# Fitting a minibinder to a helical surface of a thioredoxin

A helical surface that mixes hydrocarbon with charge poses a double problem: a binder must cover the nonpolar side chains while compensating any polar groups it removes from water. The site studied here, on a thiol-disulfide isomerase/thioredoxin from Bacillales, was of this kind. A 91-residue minibinder met it with β-strands and loops.

Target sequence: MQEITSTELNQSLQEKESVALFVYTPMCGTCKLAARMLDIMHETLPTVPLYQININTAPALAEQWQVTSVPALLIFHRNELLERHYAIQSVGFLYDVLKPLA

Starting binder sequence: SESVVENGVLIVKFIAKTAKDLIKAVRDADELDSKMKLKTVKVVKKNASKAPEAVIRMVDMENDDGEDVTLEIMIRKKGGVYKAFVLVRPN

Folding the sequences together gives this model.
Amino acid sequence: MQEITSTELNQSLQEKESVALFVYTPMCGTCKLAARMLDIMHETLPTVPLYQININTAPALAEQWQVTSVPALLIFHRNELLERHYAIQSVGFLYDVLKPLA
Amino acid sequence: SESVVENGVLIVKFIAKTAKDLIKAVRDADELDSKMKLKTVKVVKKNASKAPEAVIRMVDMENDDGEDVTLEIMIRKKGGVYKAFVLVRPN
């Protein structure tokens, strides 16, 4: 899944109707597992605009989008944050969350 | 098959040309037999199979050491091949 910057996120939010953003930190075991499950899901739903960002490279992002924990999966529609998911529980859960963006 | 352990979860990937070959590969996988020694199966079926992209199932079971584990099995067909991911997670 593609790593992006805050600038690239803002550009994607203007260009795409929907965006899924995975927010993580390095050295985070639950983040690494979530990333693997998201990679499996992106292979299954390759048209979903799914990106990842290391929150340490985007210090304002947590306040701007009210991200209180990592790993987090953020779902945007038309530049509006509609969903925040902190419990990235399973591949089945990710399918249900991501399929509407396909 | 390819496998990795991430944050205590075993993830095994399978690829086959037919569904029959895929099911055989999953059943015969040493990673699942040697690491998981499965005893009892209660199948939990997710409605993600409402989707043409994949069949996703969850199975709660107990390994030979008496530990509770959950298997999540995802099967899809694309480009003339079948792929499966099996995730084995301690409860």
């Amino acid at each position: 899944m593609q790593e992006i910057t805050s600038t690239e996120l803002n550009q994607s939010l203007q260009e795409k109707e929907s965006v899924a953003l995975f927010v993580y930190t390095p050295m985070c075991g639950t983040c690494k597992l979530a990333a693997r499950m998201l990679d499996i899901m992106h292979e299954t739903l390759p048209t979903v605009p799914l990106y990842q960002i290391n929150i340490n490279t985007a210090p304002a992002l947590a306040e701007q989008w009210q991200v209180t924990s990592v790993p987090a999966l953020l779902i945007f529609h038309r530049n509006e944050l509609l969903e925040r998911h902190y419990a990235i529980q399973s591949v089945g859960f990710l399918y249900d969350v991501l399929k509407p963006l396909a | 098959s390819e496998s990795v352990v991430e944050n205590g979860v075993l993830i095994v990937k399978f690829i086959a040309k037919t569904a029959k070959d895929l099911i055989k590969a999953v059943r015969d996988a040493d990673e699942l037999d040697s690491k998981m020694k499965l005893k009892t199966v209660k199948v939990v079926k997710k409605n993600a199979s409402k989707a043409p992209e994949a069949v996703i199932r969850m199975v709660d079971m107990e390994n030979d050491d008496g530990e509770d584990v959950t298997l999540e099995i995802m099967i899809r067909k694309k480009g003339g091949v079948y792929k499966a991911f099996v995730l084995v997670r301690p409860n």

The site comprised a helical stretch of the target from G29 to T44 and part of a second helix bearing V91, G92 and Y95, together with adjoining loop residues. All structures and binding effects were computed, and none was measured at the bench. A script chose each mutation and applied it to the best design so far, termed the incumbent.

## The fourth strand

The first mutant carried R76F, in the binder's fourth strand. The arginine had formed a salt bridge with target E43, hydrogen-bonded to its backbone and rested against target T44. The R76F mutant was predicted to be a stronger binder than the starting design, and it became the incumbent.

Phenylalanine lay against the same two target residues, while binder K78 took over hydrogen bonding to the E43 backbone and binder E53 lost contact with target L45. Aromatic packing, with a neighbor supplying the hydrogen bond, may have outweighed the lost ion pair.

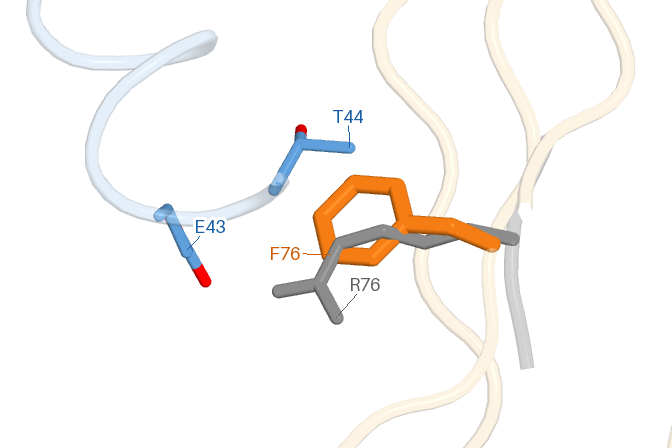
R76F beside target E43 and T44, with the old side chain in gray, the new one in orange and the target's residues in blue. Here and below, any dashes link polar atoms that lie close in one sampled model; the text goes by what most predictions agree on, which may be fewer bonds.

## The first strand and its loop

N7K altered the loop after the first strand, where asparagine had touched target G29 and L33. Grafting it onto the incumbent greatly loosened the modelled grip on the target, and it was discarded. Lysine kept the contact with G29 but lost L33, suggesting that a compact, neutral side chain suited this end of the helix better than a long, positive one.

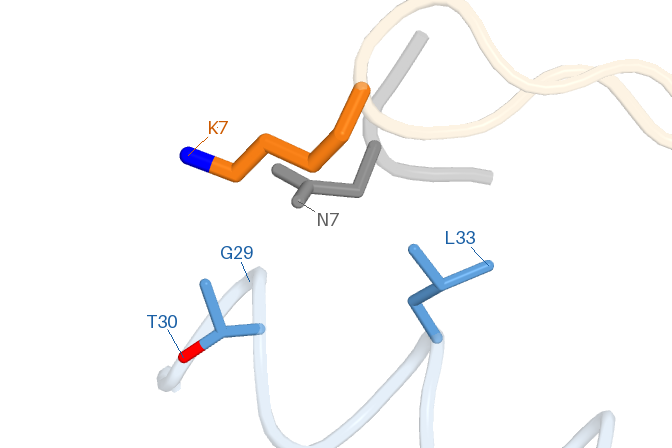
N7K with target G29, T30 and L33.

E6Y replaced the adjacent first-strand glutamate, which had lain against target K32, L33 and R36 and formed a salt bridge with R36. Compared with the incumbent, this mutant was judged worse in predicted binding and was dropped. Tyrosine touched the same residues, but the salt bridge disappeared, as did the contact between binder V4 and target R36. Packing alone apparently could not replace a negative charge beside this basic patch.

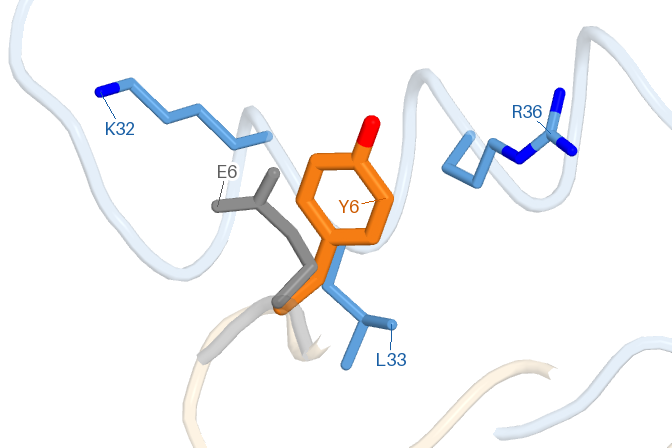
E6Y with target K32, L33 and R36.

## The rim of the interface

E53D shortened a binder loop glutamate that had formed a salt bridge with target K99. Its computed consequence for complex formation was negligible, and the incumbent stood. Aspartate retained the charge but made no persistent contact with the target, which implied that the original ion pair had contributed little.

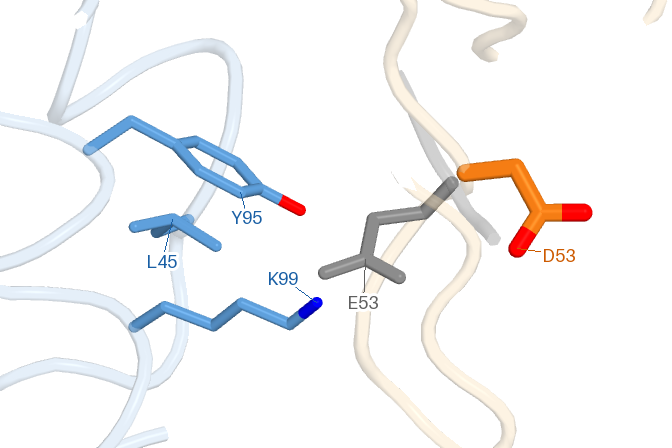
E53D with target L45, Y95 and K99.

E53T removed the charge facing target K99 altogether. When it was introduced into the incumbent, predicted binding was essentially unchanged, and glutamate was retained. Threonine had no lasting target contact, although binder K45 gained a salt bridge with target D96. That bridge might have compensated, but the two mutants together pointed more simply to a tolerant position.

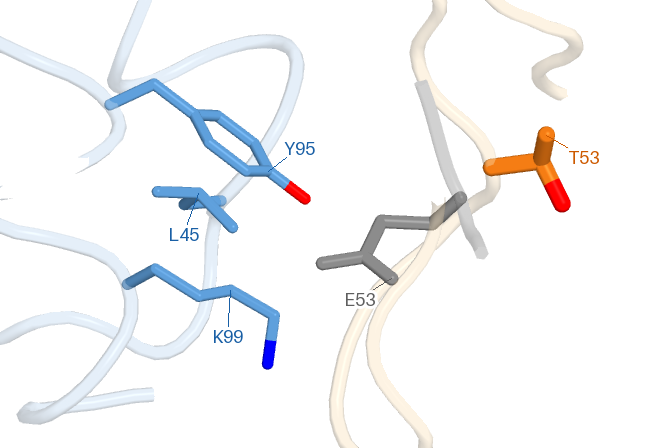
E53T with target L45, Y95 and K99.

K78L exchanged the fourth-strand lysine that had touched target E43 and hydrogen-bonded to its backbone. The mutant was predicted to bind about as well as the incumbent and was not adopted. Leucine gave up E43 and settled against target P46, so a nonpolar contact may have replaced a polar one of similar worth.

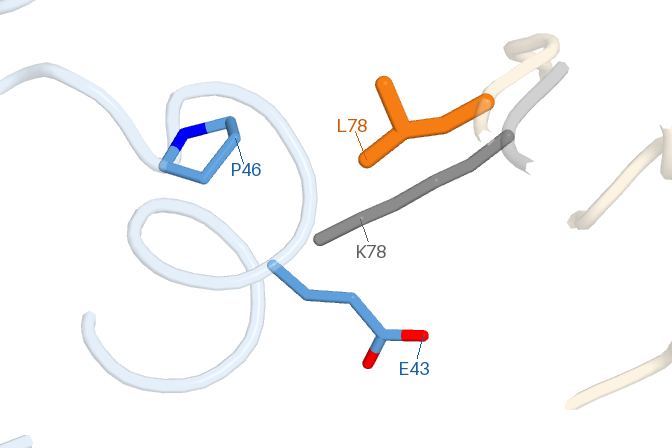
K78L with target E43 and P46.

## The sheet and the loop before its third strand

I56S changed a third-strand isoleucine that had packed against target G92 and Y95. Grafting this mutation onto the incumbent greatly improved its predicted grip, and R76F+I56S became the new incumbent.

Serine only grazed target V91 and G92, so new contacts did not explain the gain. One possibility was that the branched isoleucine had crowded the start of the target helix, and that a smaller residue let the surrounding sheet sit more comfortably. On that reading, a side chain could touch the target and still be an obstacle.

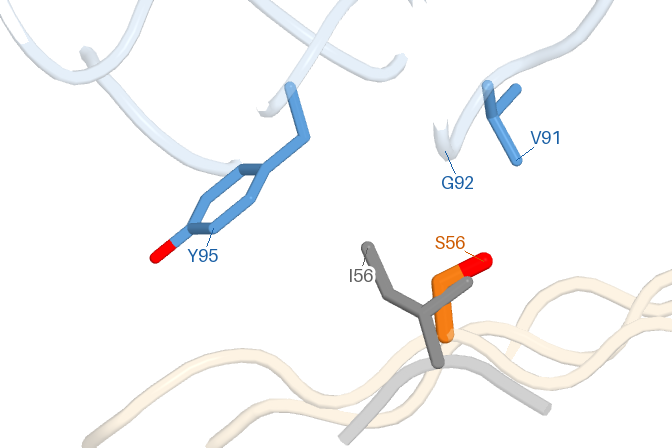
I56S with target V91, G92 and Y95.

F85Y added a hydroxyl to the fifth-strand ring that had covered target I40. Its computed binding was judged equivalent to that of the incumbent, which remained in place. Tyrosine preserved the I40 contact and also reached target E43, forming a hydrogen bond. The new bond may only have repaid the cost of removing both polar groups from water.

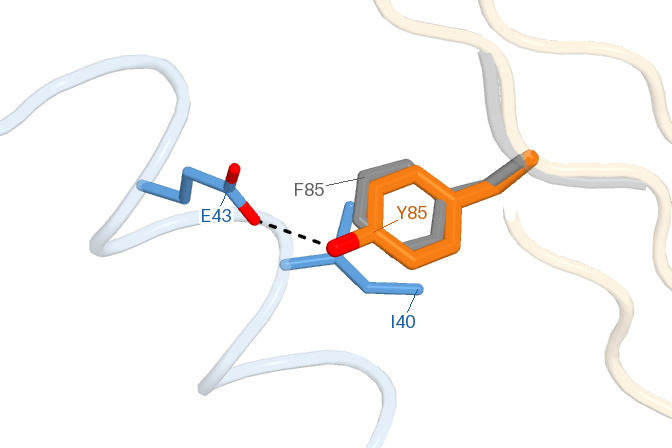
F85Y with target I40 and E43.

A54P placed proline in a binder loop, where alanine had leaned on target Y95. Its predicted consequence for the complex was neither a clear gain nor a loss, and it was not carried forward. Proline touched target T44 as well as Y95. The loop seemed to accept the more constrained backbone without profiting from the added contact.

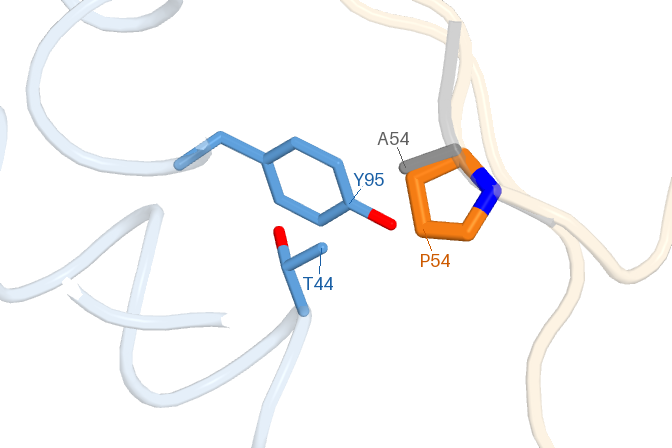
A54P with target T44 and Y95.

## The first two strands

E6P returned to the binder glutamate that had paired with target R36 and also lain against K32 and L33. When it was introduced, modelled binding was severely weakened, and the incumbent was kept.

Proline scarcely reached R36; binder V4 also lost that residue, and binder N7 lost target G29 and L33. New contacts, from binder I11 to target I40 and from binder A51 and F76 to target Y95, did not compensate. Like tyrosine, proline removed the charge, but it probably also distorted the strand, since it restricts the backbone and lacks an amide hydrogen.

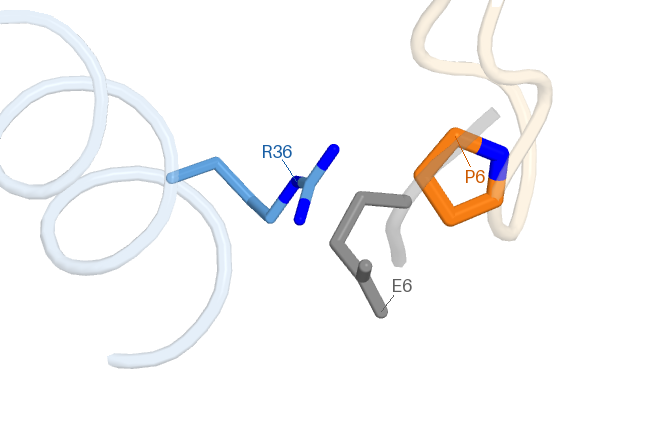
E6P near target R36, with the old binder laid onto the new pose.

I11K substituted lysine for the second-strand isoleucine that had rested against target R36. The mutant was predicted to be a far weaker binder than the incumbent and was rejected. No reliable arrangement of the complex emerged, so its contacts could not be read. Repulsion from the arginine and the loss of a nonpolar, strand-favoring residue were both plausible causes.

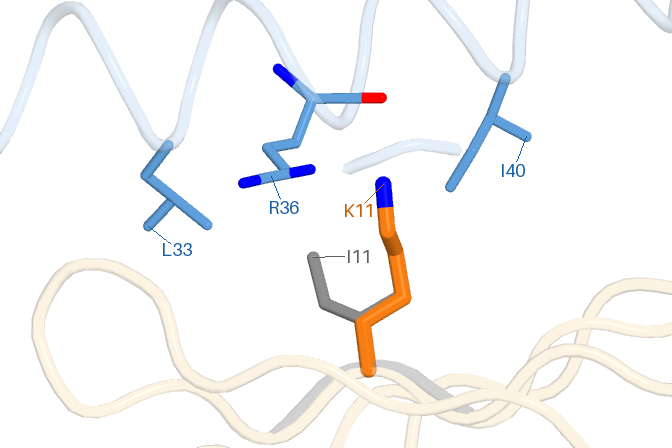
I11K laid onto the earlier design's pose, with target L33, R36 and I40.

## Positions facing both target helices

A54N put an amide in place of the loop alanine beside target Y95. Grafting it onto the incumbent left the expected grip about the same, so alanine stayed. Asparagine kept Y95 and hydrogen-bonded to target T44, but binder M74 lost its contacts with both. These changes may have cancelled; as with proline, reaching T44 from this loop brought no evident advantage.

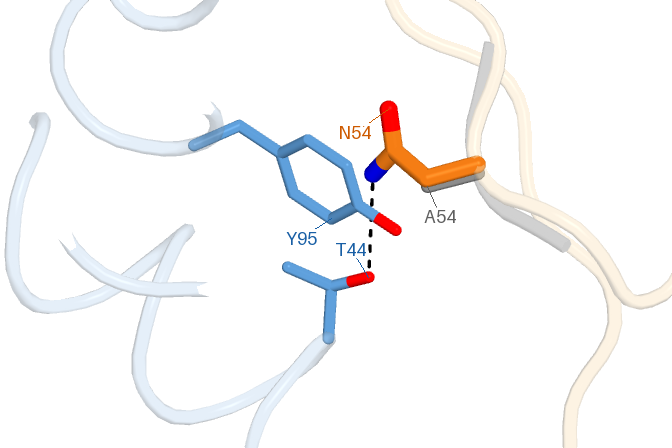
A54N with target T44 and Y95.

L87M changed the fifth-strand leucine that had sat against target M37 and V91. Set against the incumbent, its predicted binding was judged worse, and leucine was kept. Methionine touched the same residues, so the contacts left the loss unexplained. Branched leucine may have fitted more closely, or lost less conformational freedom on binding.

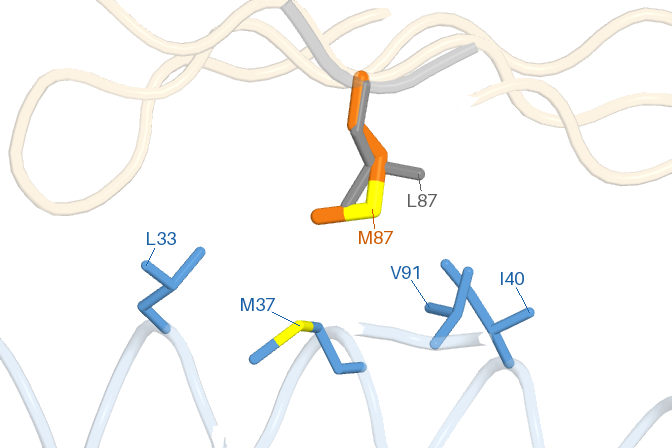
L87M with target L33, M37, I40 and V91.

S56Q lengthened the third-strand serine that had only brushed target V91 and G92. The computed consequence for complex formation was a large loss, and serine remained. The mutant could not be placed on the target with confidence. Because both nonpolar isoleucine and polar glutamine fared much worse than serine, small size seemed a likelier requirement here than polarity.

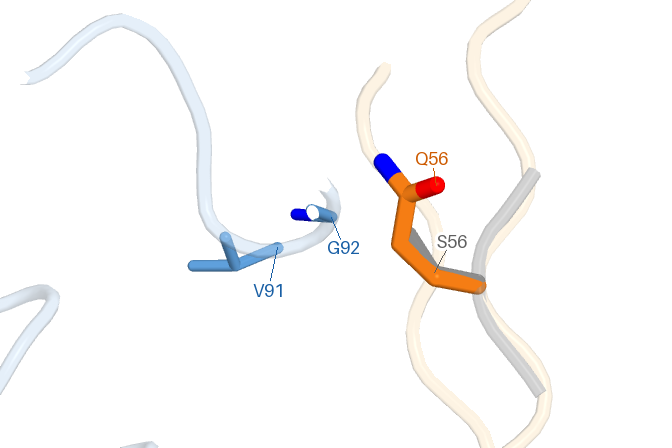
S56Q laid onto the earlier design's pose, with target V91 and G92.

M74R replaced a fourth-strand methionine that had spanned the two helices, touching target M41, T44, V91 and Y95. When it was introduced, predicted binding fell steeply, and the mutation was discarded. The modelling gave no dependable bound structure. Arginine would presumably have carried a charge into a largely nonpolar hollow, where little could replace its surrounding water.

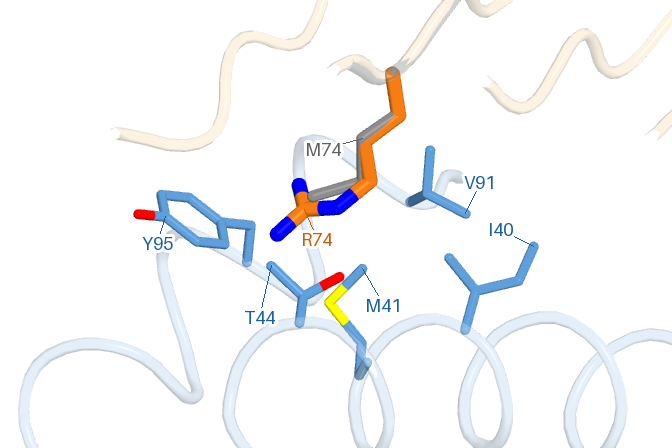
M74R laid onto the earlier design's pose, with target I40, M41, T44, V91 and Y95.

## Basic residues of the second and fifth strands

K13R exchanged one basic residue for another in the second strand, where lysine had formed a salt bridge with target E43. The mutant was essentially no different from the incumbent in predicted binding and was not retained. Arginine kept the bridge, while binder K78 gained a hydrogen bond to the backbone of target T44 and binder F85 reached target E43. Either positive side chain appeared adequate.

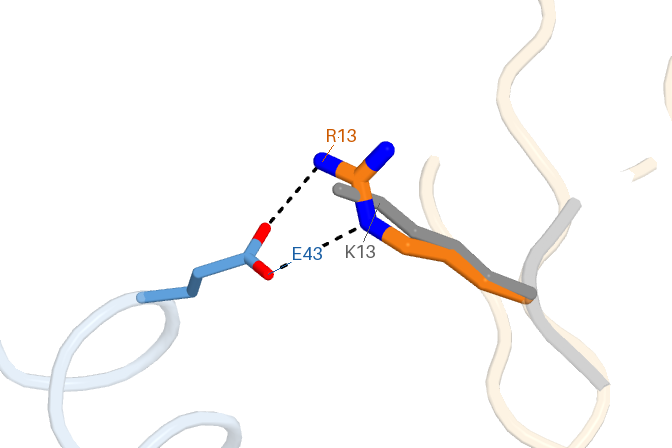
K13R with target E43.

R89G removed the side chain of a fifth-strand arginine that had hydrogen-bonded to the backbone of target Q89. Grafting it onto the incumbent sharply loosened the modelled grip, and it was rejected. Glycine made no stable target contact, although binder M58 now touched target S90 and binder F85 touched target E43. The lost hydrogen bond may have mattered, but glycine could also have destabilized the strand, and this mutant did not separate the two effects.

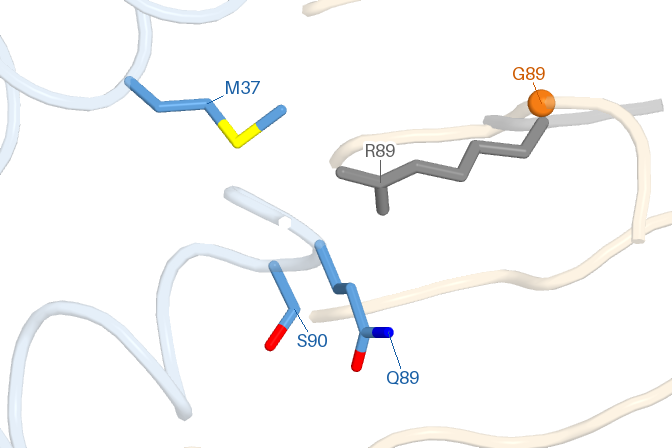
R89G with target M37, Q89 and S90.

## The interface as a whole

The best design was R76F+I56S. It was predicted to bind far better than the starting design, and its interface was modelled with confidence.

Final binder sequence: SESVVENGVLIVKFIAKTAKDLIKAVRDADELDSKMKLKTVKVVKKNASKAPEAVSRMVDMENDDGEDVTLEIMIFKKGGVYKAFVLVRPN

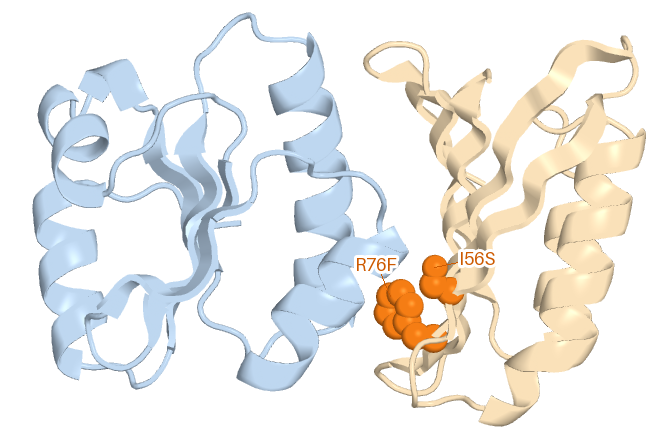
The final complex, with the target in pale blue, the binder in pale orange and the side chains changed by R76F+I56S as orange spheres.

The predictions favored a nonpolar center, with binder M74 between the target helices, L87 against target M37 and V91, and an aromatic ring at binder position 85 over target I40. They preferred phenylalanine to arginine at binder position 76, beside target E43 and T44, and a small residue at position 56, opposite target G92.

Around that center, they favored an acid at binder position 6 and a nonpolar residue at position 11, both against target R36, along with binder N7 beside target L33 and binder R89 at the backbone of target Q89. Binder E72 hydrogen-bonded to the backbone of target V91 and G92, but it was never mutated, nor were binder V4, V9 and K83, so their contributions remained untested. Binder positions 13, 53, 54, 78 and 85 tolerated the substitutions tried, and added hydrogen bonds there brought no predicted gain.

The predictions disfavored positive charge at binder positions 7, 11 and 74, bulk at 56, methionine at 87 and glycine at 89, as well as loss of the acid at position 6, especially to proline.